How does a binder grip a surface that is mostly loop, with greasy and charged side chains close together? On this site of homogentisate 1,2-dioxygenase from Bradyrhizobium (the sequence may cover just one domain), a leucine and a valine sit on strands, while the loops beside them carry both arginines and aspartates. Covering the hydrophobic groups risks burying a charge without a partner.

The binder is a 120-residue nanobody. Its structures and binding outcomes are all a computer model's predictions, and none has been measured.

Target sequence: MKVEIDWTVWCSGQKADHKMDNQSRARIKSKGRLALASALAFCVCTGAARAEDGCGKFAWPVMQEREAMSAQGQPALASGASIEPGSGQAFKLLLRPSADAEFVMQPERKSRIENWRGGIVRLPAPPQAGVYQVTLSDEAWVDVVQNGGYARSIGSTGRSDCPGLRKSIRFDVASNPIVLQISGASVDVMSIVAGPAR

Starting nanobody: QVQLQESGGGLVQAGGSLRLSCAASGSIFSYLNNGWYRQAPGKQRELLASIDSDGDTDYADSVKDRFTISRDNAKNTVYLQINSLKPEDTAVYYCNSWLRLGAGRKENYWGQGTQVTVSS

Modelled complex:
Amino acid sequence: MKVEIDWTVWCSGQKADHKMDNQSRARIKSKGRLALASALAFCVCTGAARAEDGCGKFAWPVMQEREAMSAQGQPALASGASIEPGSGQAFKLLLRPSADAEFVMQPERKSRIENWRGGIVRLPAPPQAGVYQVTLSDEAWVDVVQNGGYARSIGSTGRSDCPGLRKSIRFDVASNPIVLQISGASVDVMSIVAGPAR
Amino acid sequence: QVQLQESGGGLVQAGGSLRLSCAASGSIFSYLNNGWYRQAPGKQRELLASIDSDGDTDYADSVKDRFTISRDNAKNTVYLQINSLKPEDTAVYYCNSWLRLGAGRKENYWGQGTQVTVSS
Repeated sequence: MKVEIDWTVWCSGQKADHKMDNQSRARIKSKGRLALASALAFCVCTGAARAEDGCGKFAWPVMQEREAMSAQGQPALASGASIEPGSGQAFKLLLRPSADAEFVMQPERKSRIENWRGGIVRLPAPPQAGVYQVTLSDEAWVDVVQNGGYARSIGSTGRSDCPGLRKSIRFDVASNPIVLQISGASVDVMSIVAGPAR
Repeated sequence: QVQLQESGGGLVQAGGSLRLSCAASGSIFSYLNNGWYRQAPGKQRELLASIDSDGDTDYADSVKDRFTISRDNAKNTVYLQINSLKPEDTAVYYCNSWLRLGAGRKENYWGQGTQVTVSS
């Protein structure tokens, strides 16, 4: 497992480093010739700047959600928590091992990640039926459950090059209470914005 | 917030054993990953053992035959059993818990440490 860290800035490419123990302060150093040579004149640490280019390339606007998800200091909600009507749409959700996630319905898609994390949160009924948007900080599968059934997903958009925001999904929902299910995650805390679109 | 409180340290003769405990406050223990570190004077803090929220463990090579990490979810407590102690094990032992945040970032919580002193 390990990772990582390679890079390069050379690194060639895509993903890019980040590991947060000792390696999680994810500052990779490339070569020292940077100072001595022309490589110095061409610092190849360009990957970080490009990592933010994707935030404008989602299929629908998500910059307000990204800003809301970046708020600091909020405690994370335990899985199973209920959000009160009138609360803000942004929150953090703690995720637990898949065997402990206690979903109300089996997630519609099986995760390929070993030892994935999941959890649920209960949301108030939207004021009316319509399009409901769920935006996530990290990769996961989302089910919206109402009345013992899955609300229909009507679209999704995702980028791996927008720090802090990985994907946004739209669902066709009724004006009933929602159980939002998160599955297949590789993180222990997920930032989420959920609410009517538009 | 999580607060961690270690206990179980003390003075022990070489060859002896101790069980260190780390009690976690708050309602989120079942979400936490946990580890034990130690730091001897003049040395860097070193990771000894970890146990994730699934119960999977990992050990540093230097201690894997003598130390055992475990967790008790009913008591919100992580343990480190440390056996066959040697004077070289003398150090402050720290409990650590963390949540992974994506992109390799973590939210870390640390205890205050408990002294283990092994006399020859």

Residues are numbered sequentially along each chain, without an antibody numbering scheme. Mutations are always in the nanobody, and each mutant is compared with the template, the best design up to that point.

What does R105→K do in CDR3?

Prediction: The effect is positive, and this mutant becomes the template. The arginine lies against the target's M20, whereas the lysine keeps the positive charge but finds no lasting partner. The binder shifts, and its Y31 stops packing against the target's S79. Lost contacts do not explain a gain, so the benefit may lie in the adjusted pose.

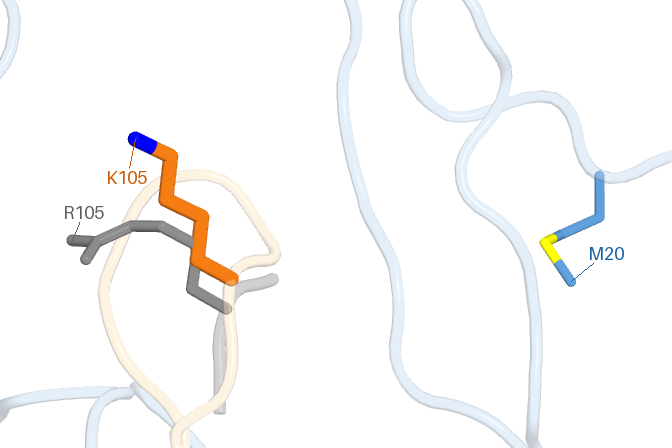
R105→K near the target's M20, with the old side chain in gray, the new one in orange and target residues in blue. Here and below, any dashes link polar atoms that lie close in one sampled model; the description keeps to bonds found in a majority of the models.

How does the binder respond to D52→E + D56→S + N108→D?

Prediction: The combination is expected to stabilize the complex, and all three mutations are carried forward. In CDR2, D52 only grazes the target's R117, but glutamate, one methylene longer, forms a salt bridge with it. The binder's S53 loses its hydrogen bond to that arginine, and position 56 gives up a faint contact with the target's N115. Position 108 in CDR3 has no steady contact either way. The salt bridge is an attractive explanation, though its contribution is not isolated.

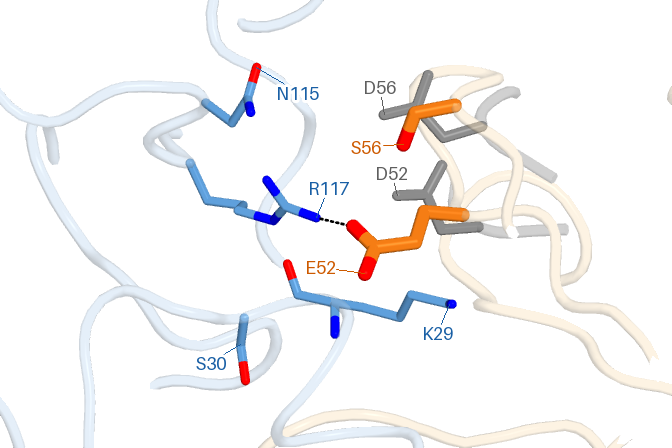
D52→E and D56→S with the target's K29, S30, N115 and R117.

What happens with G102→L in CDR3?

Prediction: It is severely damaging, and the template stays. The glycine brushes the target's D138 and V187, while the leucine mutant has no reliable pose. There may be too little room for a side chain, or the loop may need a backbone shape that glycine adopts more easily.

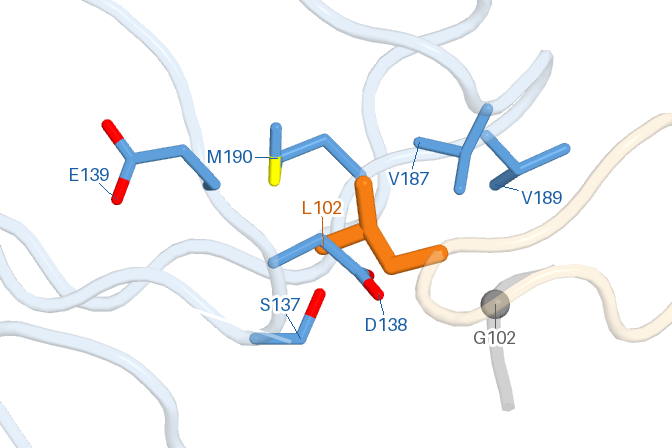
G102→L overlaid on the template's pose, near the target's D138, V187 and V189.

What about L99→T, also in CDR3?

Prediction: This mutation is predicted to destabilize the complex greatly and is dropped. Leucine reaches across the target's L94, D188 and V189. Threonine, in a different pose, keeps L94 and meets A78 but loses the other two. A shorter, more polar side chain probably cannot span the hydrophobic patch on the strands.

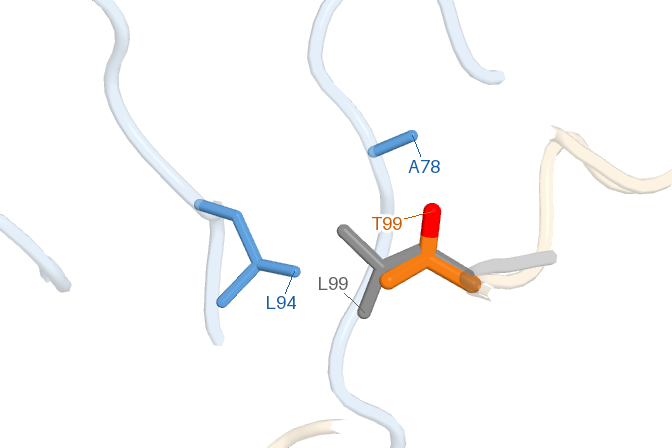
L99→T with the target's A78 and L94, the old binder overlaid on the new pose.

How does N33→D + S53→G + D58→E fare?

Prediction: The effect is strongly negative, so the template is unchanged. In the template, N33 of CDR1 hydrogen-bonds to the target's D188, S53 rests on the target's P97, and D58 has no regular partner. The mutant cannot be placed with confidence. An aspartate at 33 would face another negative charge, and a glycine at 53 would have no side chain to lay on the proline, but the blame cannot be divided.

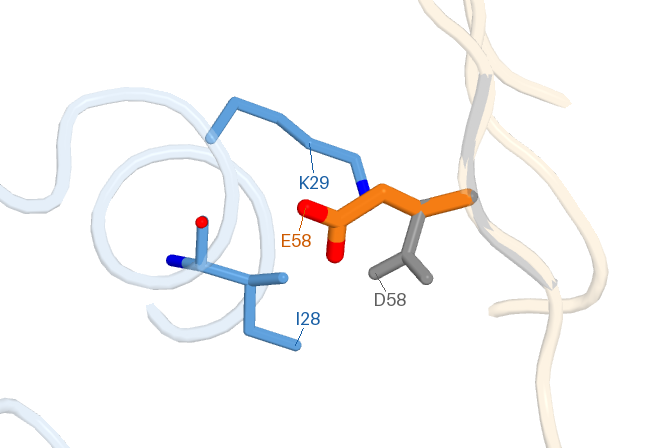
D58→E overlaid on the template's pose, near the target's I28 and K29.

What follows from D108→S in CDR3?

Prediction: The serine is modelled as damaging, and the aspartate stays. Neither residue makes steady contact with the target, yet the mutant binds in a different pose. Direct contacts offer no explanation.

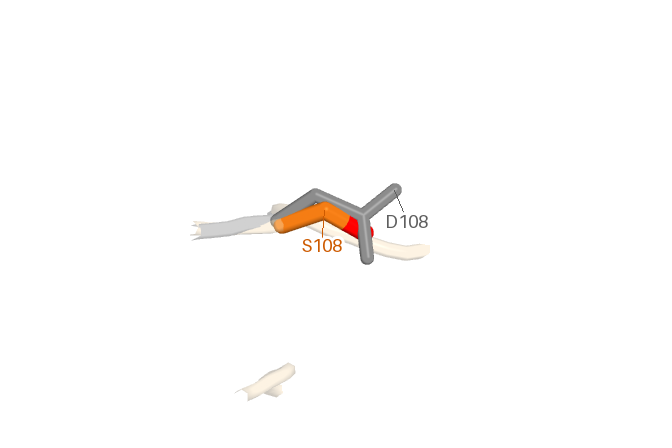
D108→S, the old binder overlaid on the new pose, with no target residue close enough to draw.

Where does N96→T + W98→L + L101→F lead?

Prediction: This CDR3 combination is expected to be highly destabilizing and is set aside. The binder's N96 and W98 make no steady contact, while its L101 packs against the target's V189. No dependable pose emerges for the mutant. Shrinking the tryptophan could remove support for the loop, or phenylalanine could be too bulky beside the valine.

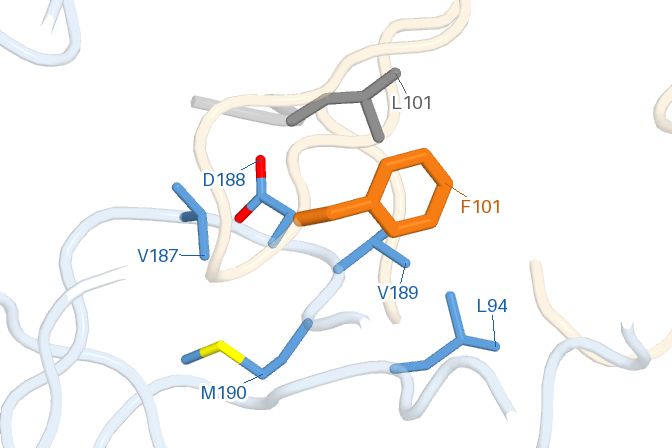
L101→F overlaid on the template's pose, near the target's L94, V187, D188 and V189.

And what does D108→G do?

Prediction: Its effect is negative, and D108 is retained. As with serine, the pose changes although position 108 has no steady target contact before or after. Both replacements remove a carboxylate, which suggests that the aspartate helps indirectly, perhaps through loop shape or overall charge.

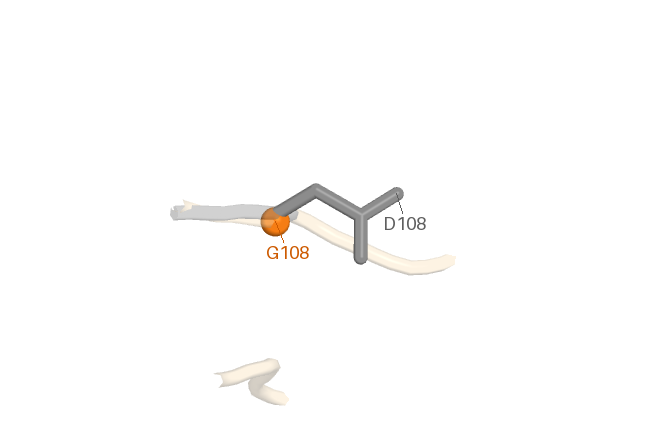
D108→G, the old binder overlaid on the new pose, with no target residue within drawing range.

What comes of L99→F + R100→F + G104→A in CDR3?

Prediction: The set is predicted to do serious damage and is not kept. Besides the hydrophobic contacts of L99, it puts at stake those of R100, which packs and forms a salt bridge with the target's D188 while its backbone hydrogen-bonds to D188 and V189. G104 has no steady partner. The mutant's pose is too uncertain to read. Phenylalanine cannot pair with a charge, so losing the salt bridge is a plausible cause, though crowding at 99 could also contribute.

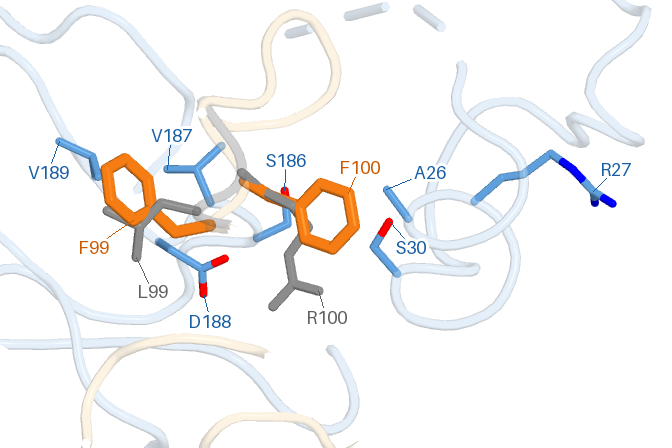
L99→F and R100→F overlaid on the template's pose, near the target's S186, V187, D188 and V189.

How does the complex take D58→E + L101→F + K106→H?

Prediction: The computed effect is strongly negative, leaving the template in place. Of the three original residues, only L101 has a steady contact, with the target's V189, and the mutant has no trustworthy pose. L101→F has now appeared in two damaging combinations, but so has D58→E, and neither is tested alone.

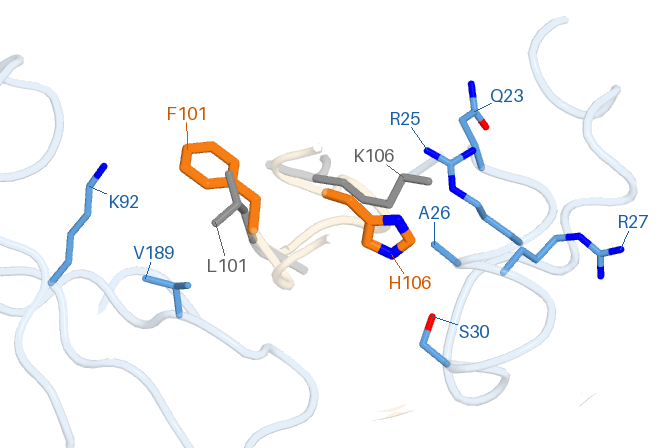
L101→F and K106→H overlaid on the template's pose, near the target's R25, R27, K92 and V189.

What is the result of Y31→A + E52→D + S56→D?

Prediction: These mutations are expected to destabilize the complex sharply, and none is adopted. Y31 in CDR1 lies against the target's A78, L94, L95 and R96, with hydrogen bonds to R96 and the backbone of S79. Alanine has neither the ring nor the hydroxyl for that job. The other two mutations restore the starting aspartates, shortening the side chain that pairs with the target's R117. The mutant cannot be positioned reliably. Since those aspartates are compatible with a pose in earlier designs, losing the tyrosine is the likelier cause.

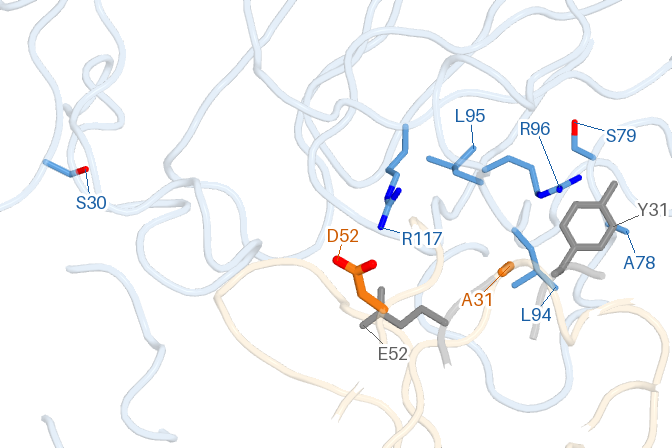
Y31→A and E52→D with the target's A78, S79, L94, L95, R96 and R117.

What does L32→F + A103→G bring?

Prediction: The pair is computed to be advantageous and joins the template. Neither position 32 in CDR1 nor position 103 in CDR3 holds a steady target contact, before or after. The pose shifts, and the target's V189 loses both its backbone hydrogen bond with the binder's R100 and its packing against L101. The contacts do not account for the gain. A larger residue within CDR1 or a more flexible CDR3 might help the loops settle.

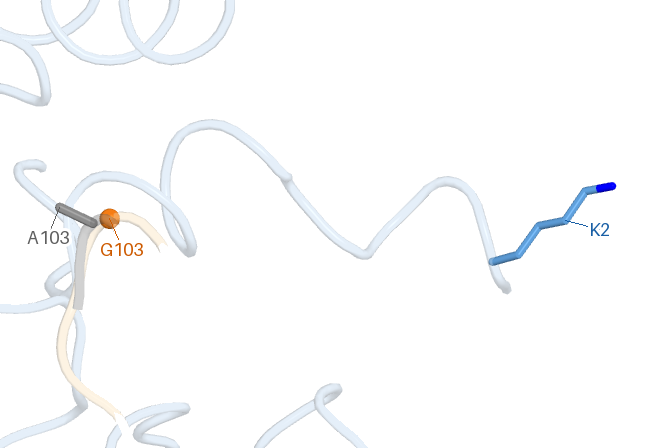
A103→G with the target's K2.

What difference does I28→L make in CDR1?

Prediction: It is tolerated, with essentially no change in modelled binding, so the template keeps I28. Isoleucine packs against the target's L94, and leucine does the same while also reaching A78 in a shifted pose. Either hydrophobic shape seems to serve, and the added contact brings no evident benefit.

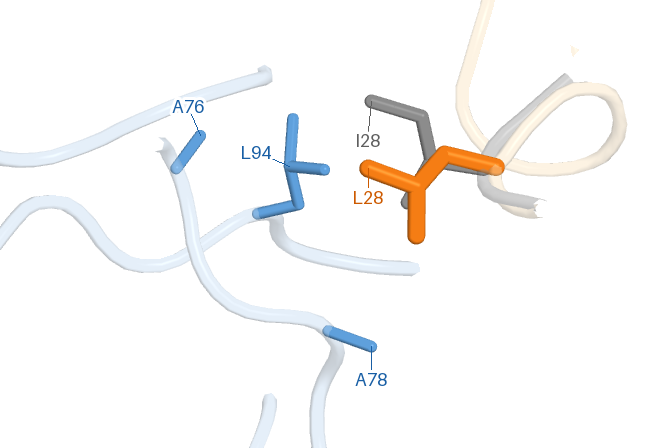
I28→L with the target's A76, A78 and L94.

How does Y31→R + S53→T + G102→A turn out?

Prediction: The effect is heavily negative, and the template stands. The mutations touch Y31's broad contact with the target's A78, S79 and L94 through R96, S53's packing on P97, and G102's light contact with D138 and V187. No credible pose results. Arginine would bring a positive charge near the target's R96, and the other two add bulk where space may be short. Any of them could be responsible.

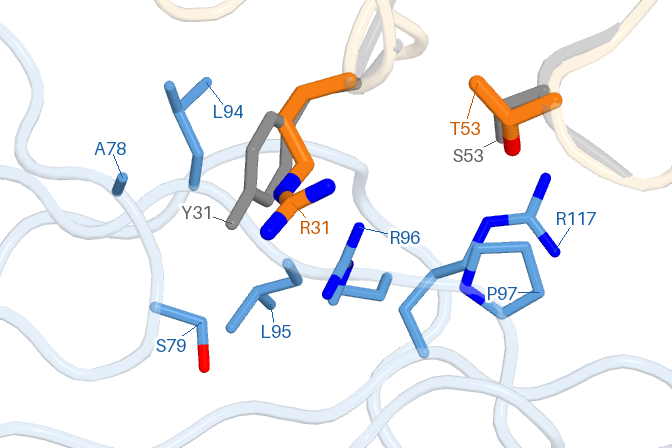
Y31→R and S53→T overlaid on the template's pose, near the target's L94, R96, P97 and R117.

What happens to binding with R100→Y + L101→N in CDR3?

Prediction: The pair is expected to be very damaging and is discarded. R100 still has its salt bridge and backbone hydrogen bonding with the target's D188, while L101 now only skims V187 and V189. The mutant has no well-defined pose. Both aromatic replacements of R100 come with large losses, suggesting that its pairing with D188 outweighs its closeness to the target's like-charged R117, although other mutations accompany each.

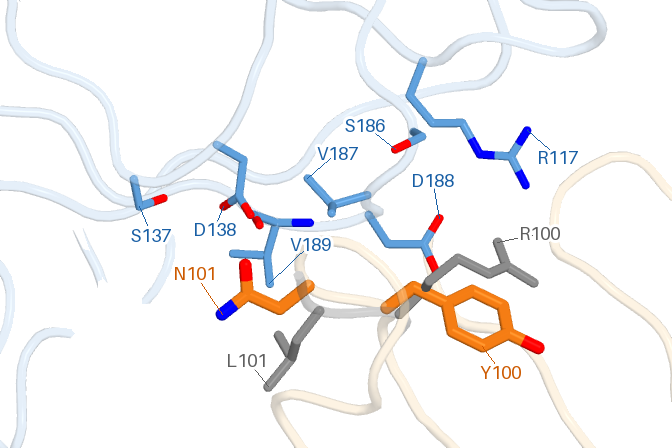
R100→Y and L101→N overlaid on the template's pose, near the target's R117, V187, D188 and V189.

What does K106→R do in CDR3?

Prediction: The swap is neutral for computed binding, and the lysine stays. Neither side chain engages the target steadily, and the positive charge is preserved, which fits the lack of change.

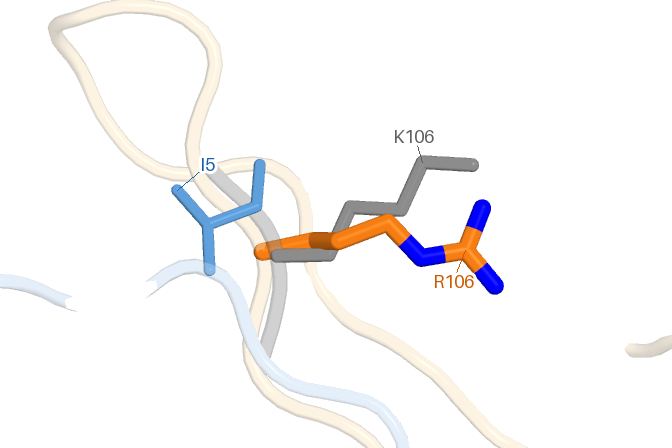
K106→R near the target's I5, the old binder overlaid on the new pose.

The best design overall carries L32→F + D52→E + D56→S + A103→G + R105→K + N108→D. It is predicted to bind far better than the starting nanobody, and its interface is modelled with confidence.

Final nanobody: QVQLQESGGGLVQAGGSLRLSCAASGSIFSYFNNGWYRQAPGKQRELLASIESDGSTDYADSVKDRFTISRDNAKNTVYLQINSLKPEDTAVYYCNSWLRLGGGKKEDYWGQGTQVTVSS

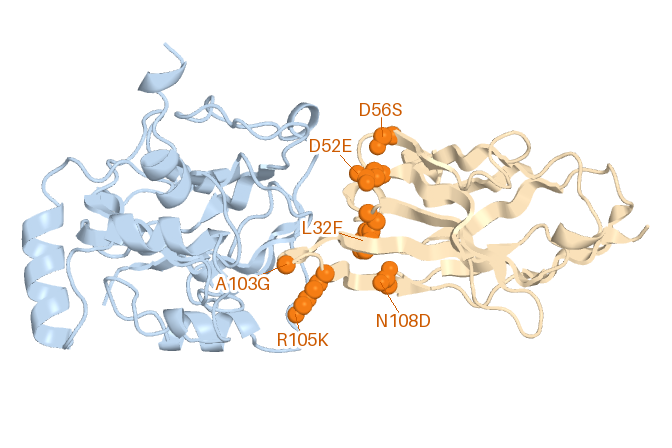
The final complex, with the target in pale blue, the binder in pale orange and the side chains that differ from the start as orange spheres.

For this target, the predictions favor hydrophobic cover over the strands and matched charges on the loops. The binder's L99 spans the target's L94 and V189, and either isoleucine or leucine at 28 adds cover on L94. Tyrosine at 31 lays a ring against the target's A78, S79 and L94 through R96, and hydrogen-bonds to the S79 backbone. The target's D188 is met by an arginine at 100 and a neutral amide at 33, and its R117 by a glutamate at 52, while the binder's S53 and D54 rest on P97.

Single mutations argue against a short polar residue at 99, a bulky one at 102, and serine or glycine in place of D108, even though that aspartate has no steady target contact. With less certainty, since the mutations come in groups, the predictions also discourage replacing Y31 or R100, or setting a negative charge opposite the target's D188.